Designing a minibinder against a cyanobacterial VapC toxin

The target is a VapC family toxin from a type II toxin-antitoxin system in Cyanophyceae. The site is a largely helical surface with adjoining loops, where hydrophobic side chains lie among polar ones. The binder has 64 residues.

Target sequence: MKIVPDSNIILALAIPLPYTSVSLAKMQEWQQENTELIVPSLWSYEIVSSLRKGMAIGRISSEQAIAALESILAMGITEIPPTLRLHQLALEWSVRLKQTVAYDAAYLALAESQQAHFWTADRRLVDAANNCGASWVHHIGELQTG

Starting binder: MKKFDLAKFLKLIVDFYIENGNLEEALKKIEEVLKEFKETGGSEEDIKAAEAMKEKLKELLKKQ

Folding the sequences together gives this model.
Amino acid sequence: MKIVPDSNIILALAIPLPYTSVSLAKMQEWQQENTELIVPSLWSYEIVSSLRKGMAIGRISSEQAIAALESILAMGITEIPPTLRLHQLALEWSVRLKQTVAYDAAYLALAESQQAHFWTADRRLVDAANNCGASWVHHIGELQTG
Amino acid sequence: MKKFDLAKFLKLIVDFYIENGNLEEALKKIEEVLKEFKETGGSEEDIKAAEAMKEKLKELLKKQ
Repeated sequence: MKIVPDSNIILALAIPLPYTSVSLAKMQEWQQENTELIVPSLWSYEIVSSLRKGMAIGRISSEQAIAALESILAMGITEIPPTLRLHQLALEWSVRLKQTVAYDAAYLALAESQQAHFWTADRRLVDAANNCGASWVHHIGELQTG
Repeated sequence: MKKFDLAKFLKLIVDFYIENGNLEEALKKIEEVLKEFKETGGSEEDIKAAEAMKEKLKELLKKQ
């Protein structure tokens, strides 16, 4: 099985967030099930940007951000390079989600193209995607083994 | 991807709280992680590692 994790799930593995405990548990479940994790190339830039934001508001130190970044990139999550088709799907998804930017849409486009499930901590995105019929979009708090 | 190193990431989280002086929050997070692992059938190694970190945090709290 393939899944696409949102950057907020991966960030929560290395920086304390309200969903850190469930994210750590889910990663262990995915490993036990030999689940393949794939992400769009945008993914690592979102990680860097989120760490910079935490630094800017004084929540994390530069040393903490660097340690988190090193550990996250060392996971070796497979990045899928962009293609014209993926960008076309992302534009279509951005319209369906009624978003003025295509960053979330890039994740959905990748997941749809690979018949993968998308996991995120963003409840609003889950609700919007499910309302469009994307039942393969899940919130990180959703129980997988039940 | 490479084998997920749960202990490494859990240590990052614990060290974050220790560095920020929030030992009670670190203990709360470890308790949450242990609860999730037991509910999902986490490995004995992962549970043992998390329990060891929990006990270390309790010792640090006693020294405050």

All structures and effects on binding here are computed, and none is measured. Each variant carries swaps in the binder and is compared with the parent, the best design so far.

Problem. Are L12Q and E36D together predicted to help or hurt?

Solution. They hurt badly. In the parent, L12 rests against target A14 and A67, and E36, in the second helix, against target S21, V22 and A25. The variant has no reliable modelled placement, so neither swap can be singled out. The starting design remains the parent.

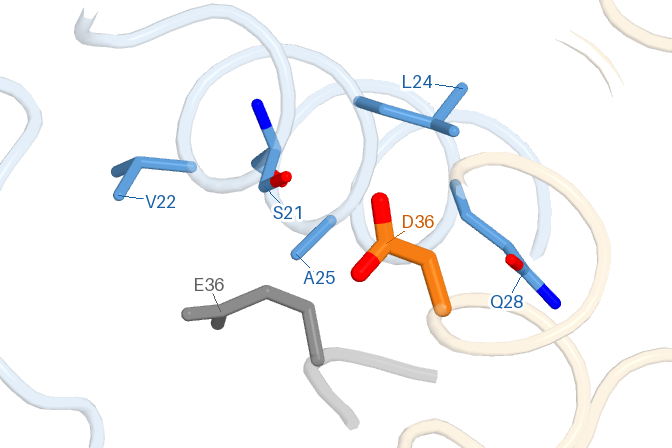
E36D near target S21, V22 and A25, with the old side chain gray, the new one orange and target residues blue. Each close-up shows one of several predicted models, with close polar atoms joined by dashes; the text goes by what most predictions agree on, which may be fewer bonds.

Problem. Is predicted binding preserved in the K3R, K8Y variant?

Solution. No, it is reduced. R3 leans more fully on target Q31, but Y8 only grazes target S71, which K8 lay against. Binder K2 also loses its backbone hydrogen bond with target M75. A rigid ring may suit the small, polar serine less than a flexible chain does. Both swaps are dropped.

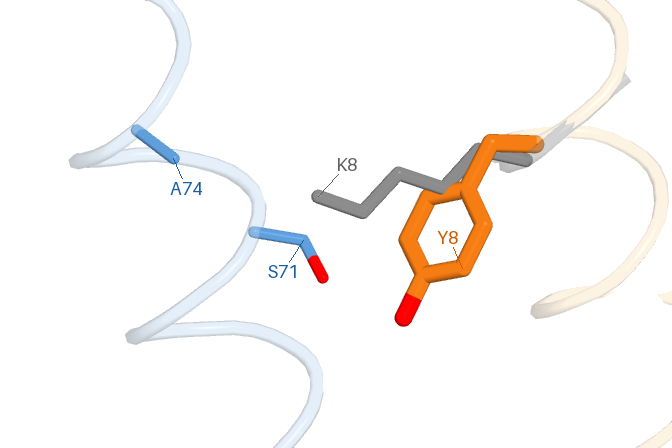
K8Y beside target S71 and A74.

Problem. Is the binder predicted to bind better with K2I, L12N, I13R and E19Y?

Solution. Yes, better, and in a shifted pose. In the first helix, N12 gives up leucine's contact with target A67 and hydrogen-bonds to target S71. R13 keeps most of isoleucine's contacts and adds hydrogen bonds to the backbone of target L13 and A14. Y19 trades a hydrogen bond to target Q64 for packing across R59, I60, S61 and Q64. In the opening loop, I2 meets target L37, and the backbone bond with target M75 passes to binder K3. Polar partners and broader packing may both contribute. This variant becomes the parent.

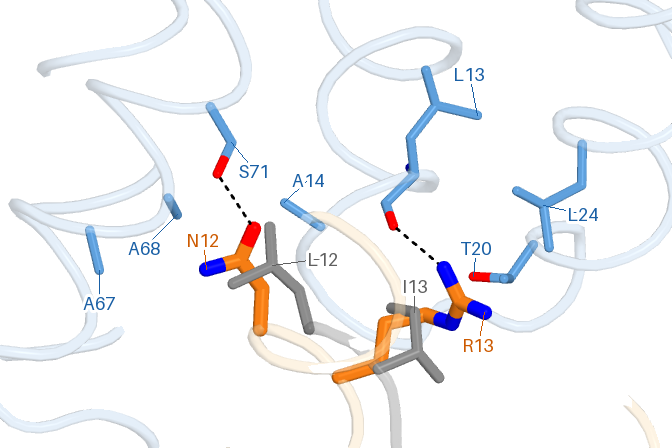
I13R and L12N near target L13, A14 and S71.

Problem. How would predicted binding shift if the binder took on D15L and N20W?

Solution. It would likely weaken sharply. D15 lies against target Q64, bonding through its own backbone, and N20 hydrogen-bonds to the backbone of target R59. Greasy side chains may suit this polar edge poorly, though the variant's pose is too uncertain to tell. The parent stays.

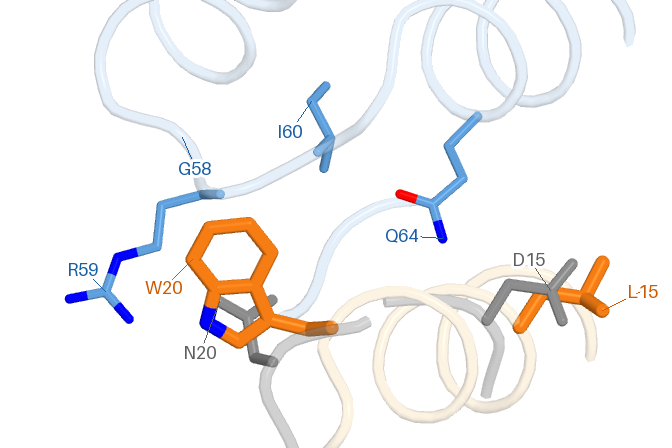
N20W and D15L near target R59 and Q64, overlaid on the parent's pose.

Problem. Is the F9L, D15V variant a predicted improvement or regression?

Solution. A large regression, with no dependable pose. F9 nestles among target L13, A14, S71, I72 and M75, a mostly hydrophobic patch that leucine may underfill. Branched valine is also a poor helix former, so either swap could be responsible. Neither is kept.

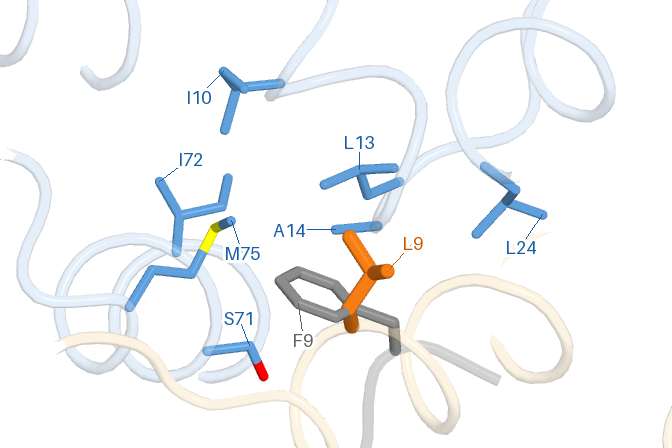
F9L among target L13, I72 and M75, overlaid on the parent's pose.

Problem. Do F16W and Y19V help or hurt in the model?

Solution. They hurt. F16 touches target I15, P16, R59 and I60. W16 gains a hydrogen bond to that arginine's backbone but packs only against the proline. V19 keeps just Q64 from tyrosine's broad footprint on the target. The lost packing probably outweighs the new bond, and the parent stands.

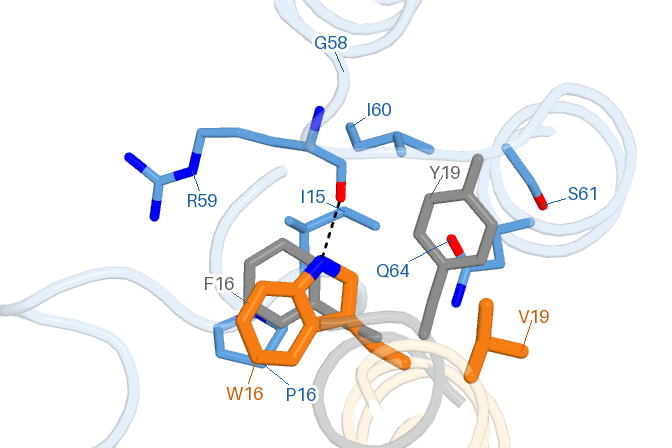
F16W and Y19V near target P16, R59, I60 and Q64.

Problem. Is predicted binding preserved with M1Y and F9Q?

Solution. No, it is greatly reduced, and the model cannot place the binder with confidence. M1 only brushes the target, so the likelier cause is putting polar glutamine in the hydrophobic seat of F9. The swaps are discarded.

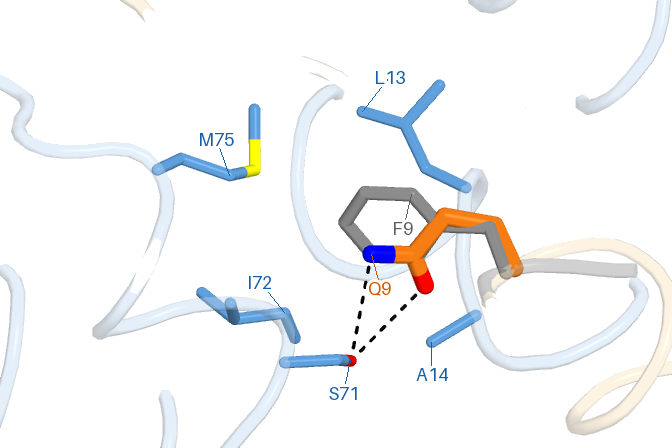
F9Q near target L13, I72 and M75.

Problem. Is the binder expected to bind better with K3W and R13Y?

Solution. No, far worse, with no settled pose. K3 bonds to target M75 through its backbone, which tryptophan could in principle do too. Tyrosine, however, may be unable to copy the way R13 reaches the backbone of target L13. The parent is unchanged.

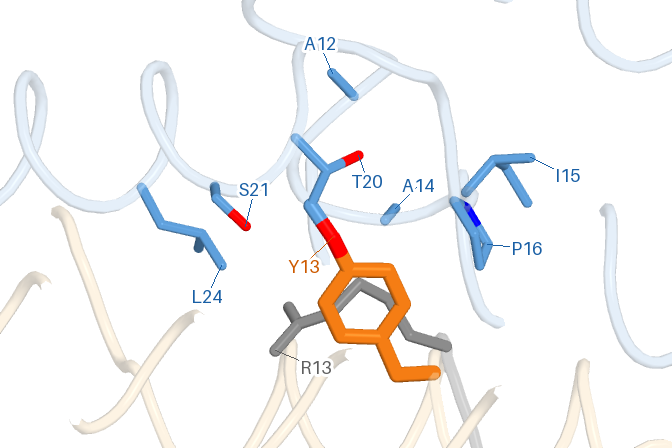
R13Y near target A14, P16 and T20.

Problem. How would predicted binding shift with F4G and F16Q?

Solution. It would probably weaken greatly. F4 covers target L13, L24, M27, Q28 and Q31, while F16 covers the loops around target P16 and I60. Removing both rings plausibly strips away too much hydrophobic contact, and no trustworthy pose emerges. Both phenylalanines stay.

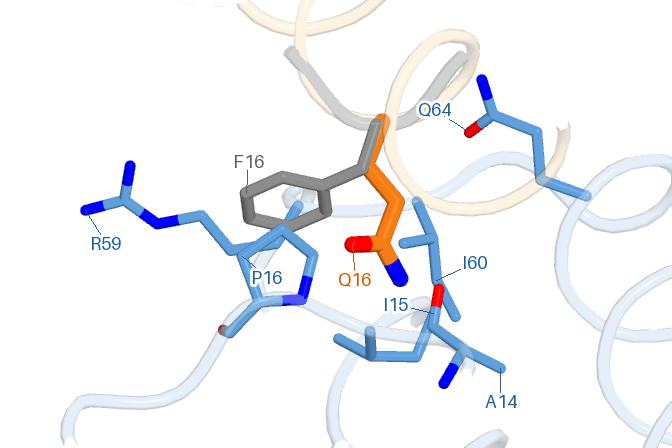
F16Q near target I15, P16 and I60, overlaid on the parent's pose.

Problem. Is the L6Q, K8R variant a predicted improvement or regression?

Solution. An improvement. L6 and K8 simply touch target Q28 and S71, respectively, whereas Q6 and R8 also hydrogen-bond to them. Binder N20 gains a further bond to target R59, although F4 leaves target Q31. Matching polar groups to polar neighbours probably helps. This is the new parent.

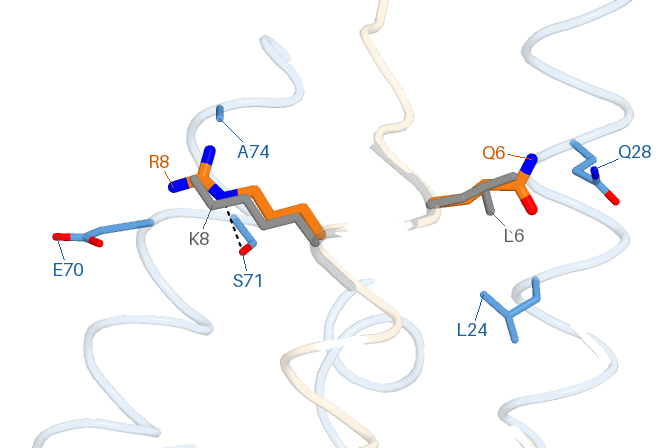
K8R and L6Q beside target S71 and Q28.

Problem. Are I2H, N12Y, D15N and Y17Q predicted to help or hurt?

Solution. They hurt severely. In the parent, I2 sits against target L37 and I77, N12 bonds to target S71, D15 meets target Q64, and Y17 touches target P16. With so much altered and no credible pose, the cause is unresolved. None is retained.

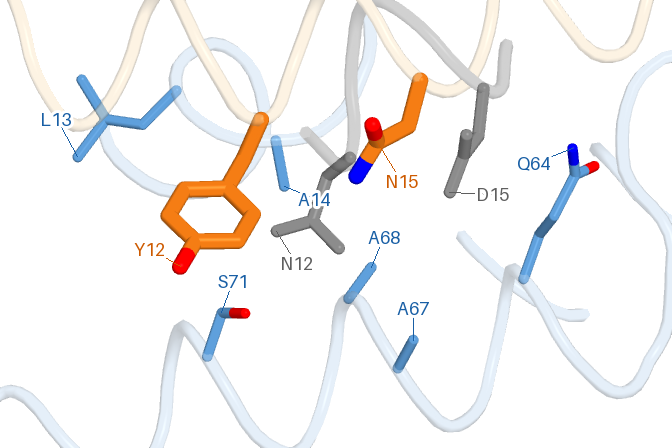
N12Y and D15N near target S71 and Q64, overlaid on the parent's pose.

Problem. Is predicted binding preserved with K3E, Q6M, N12L and F16L?

Solution. No, it is reduced. E3 keeps the backbone bond with target M75, and L16 still lies on target I15, P16 and I60. But M6 and L12, though still in contact, lose the hydrogen bonds to target Q28 and S71, and binder N20 loses one to target R59. Packing alone may not replace these bonds. The parent holds.

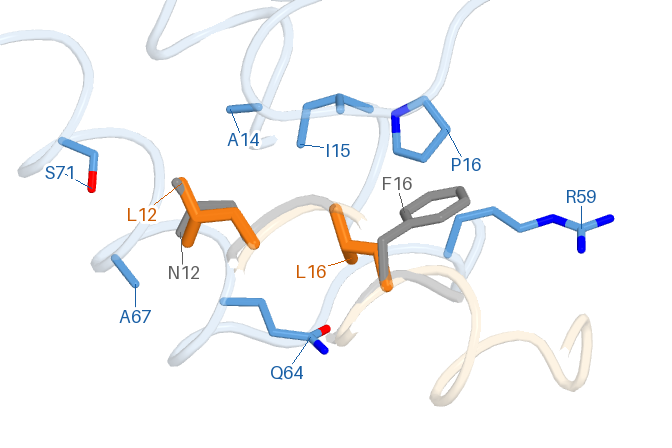
F16L and N12L near target P16, A14 and S71.

Problem. Does the model bind the target better with M1F, F4M, F9W and F16A?

Solution. No, much worse, and its placement is unreliable. Besides changing M1 beside target N34, this replaces the rings at F4, F9 and F16. The new residues are hydrophobic too, which suggests that size and shape matter. The variant is set aside.

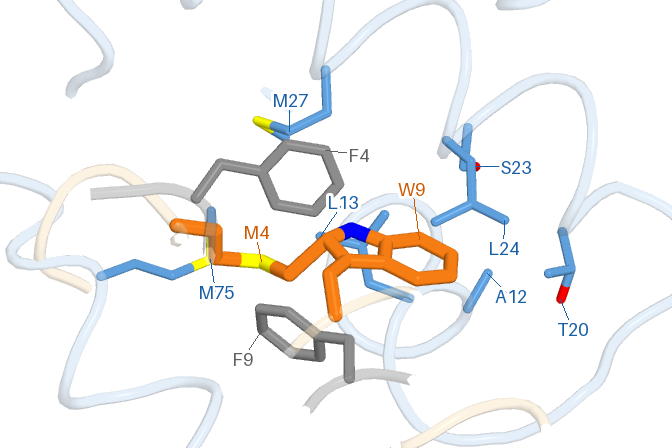
F9W and F4M near target L13, L24 and M27, overlaid on the parent's pose.

Problem. How would predicted binding shift with K3Y, F4L, R13M and D15E?

Solution. It would likely fall steeply. Leucine offers target L24 and M27 less surface than F4, and methionine cannot make the side-chain bond from R13 to target L13. Without a firm pose, the swaps beside target M75 and Q64 remain suspects too. The parent continues.

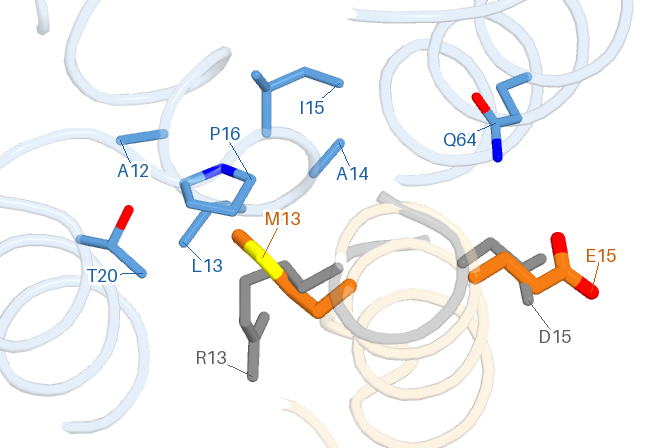
R13M and D15E near target L13, A14 and Q64.

Problem. Is the F4L, R8Y, F16I, E36S variant a predicted improvement or regression?

Solution. A severe regression, with no convincing pose. It shrinks the hydrophobic side chains at F4 and F16 and replaces R8 and E36, which hydrogen-bond to target S71 and Q28. Any of these could matter, and none carries forward.

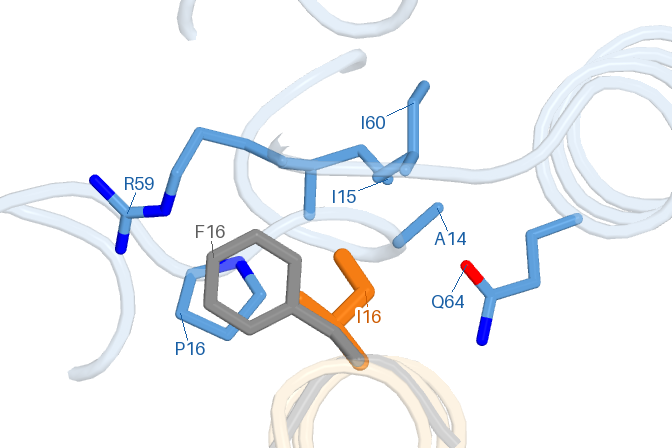
F16I near target I15, P16 and I60, overlaid on the parent's pose.

Problem. Are N22E and K29D predicted to help or hurt?

Solution. They help. N22, in the loop after the first helix, has no lasting target contact, but E22 forms a salt bridge with target R59. Position 29, in the second helix, makes no steady contact either way. The charge pair is the likeliest explanation, though it is not tested alone. This variant becomes the parent.

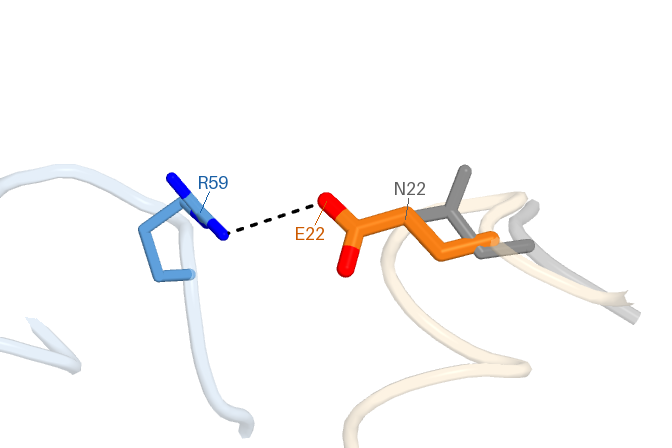
N22E beside target R59.

Problem. Is predicted binding preserved with E36D and M53L?

Solution. Yes, essentially preserved. The shorter D36 loses the hydrogen bond from E36 to target Q28 and hardly reaches it, while position 53 in the third helix has no persistent contact. That bond therefore seems dispensable here. The parent is kept.

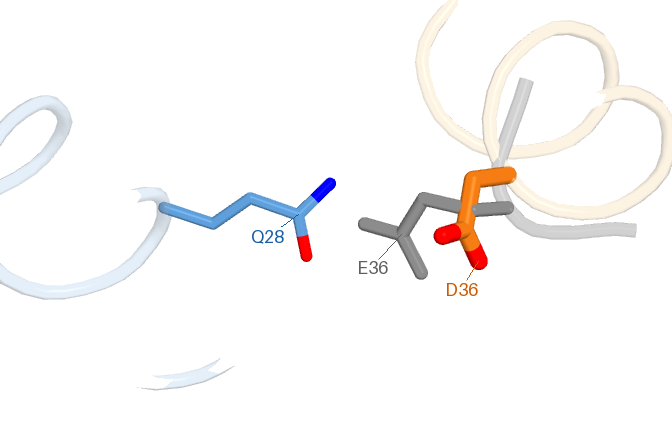
E36D beside target Q28.

The best design carries K2I, L6Q, K8R, L12N, I13R, E19Y, N22E and K29D. It has a confidently modelled interface and is predicted to bind far better than the start.

Final binder: MIKFDQARFLKNRVDFYIYNGELEEALKDIEEVLKEFKETGGSEEDIKAAEAMKEKLKELLKKQ

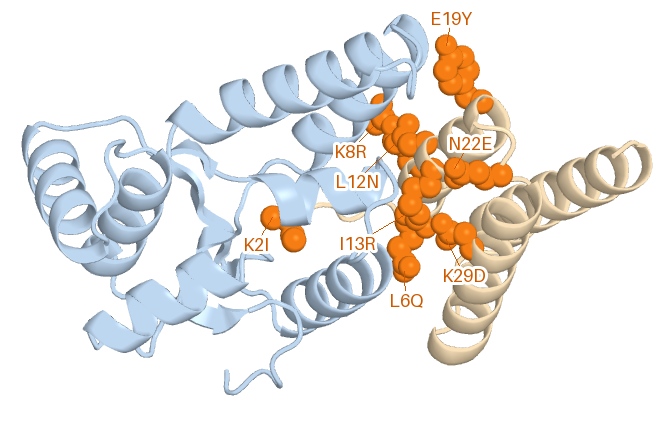
The final complex, with the target pale blue, the binder pale orange and side chains that differ from the start as orange spheres.

The predictions favor keeping phenylalanine at binder positions 4, 9 and 16, facing target L24 and M27, L13 and I72, and P16 and I60, respectively. Isoleucine at 2 and tyrosine at 19 extend the packing. Around these, they favor hydrogen-bonding side chains: R8 and N12 for target S71, R13 for the backbone of target L13, and N20 with an acidic E22 for target R59. Binder Q6 and E36 are less certain, since the first is not among the final contacts and the second tolerates shortening.

The predictions disfavor variants that resize the phenylalanines or make them polar, replace D15, or put hydrophobic or aromatic groups at the hydrogen-bonding positions. Every swap here comes with others, so these preferences are inferred from combinations.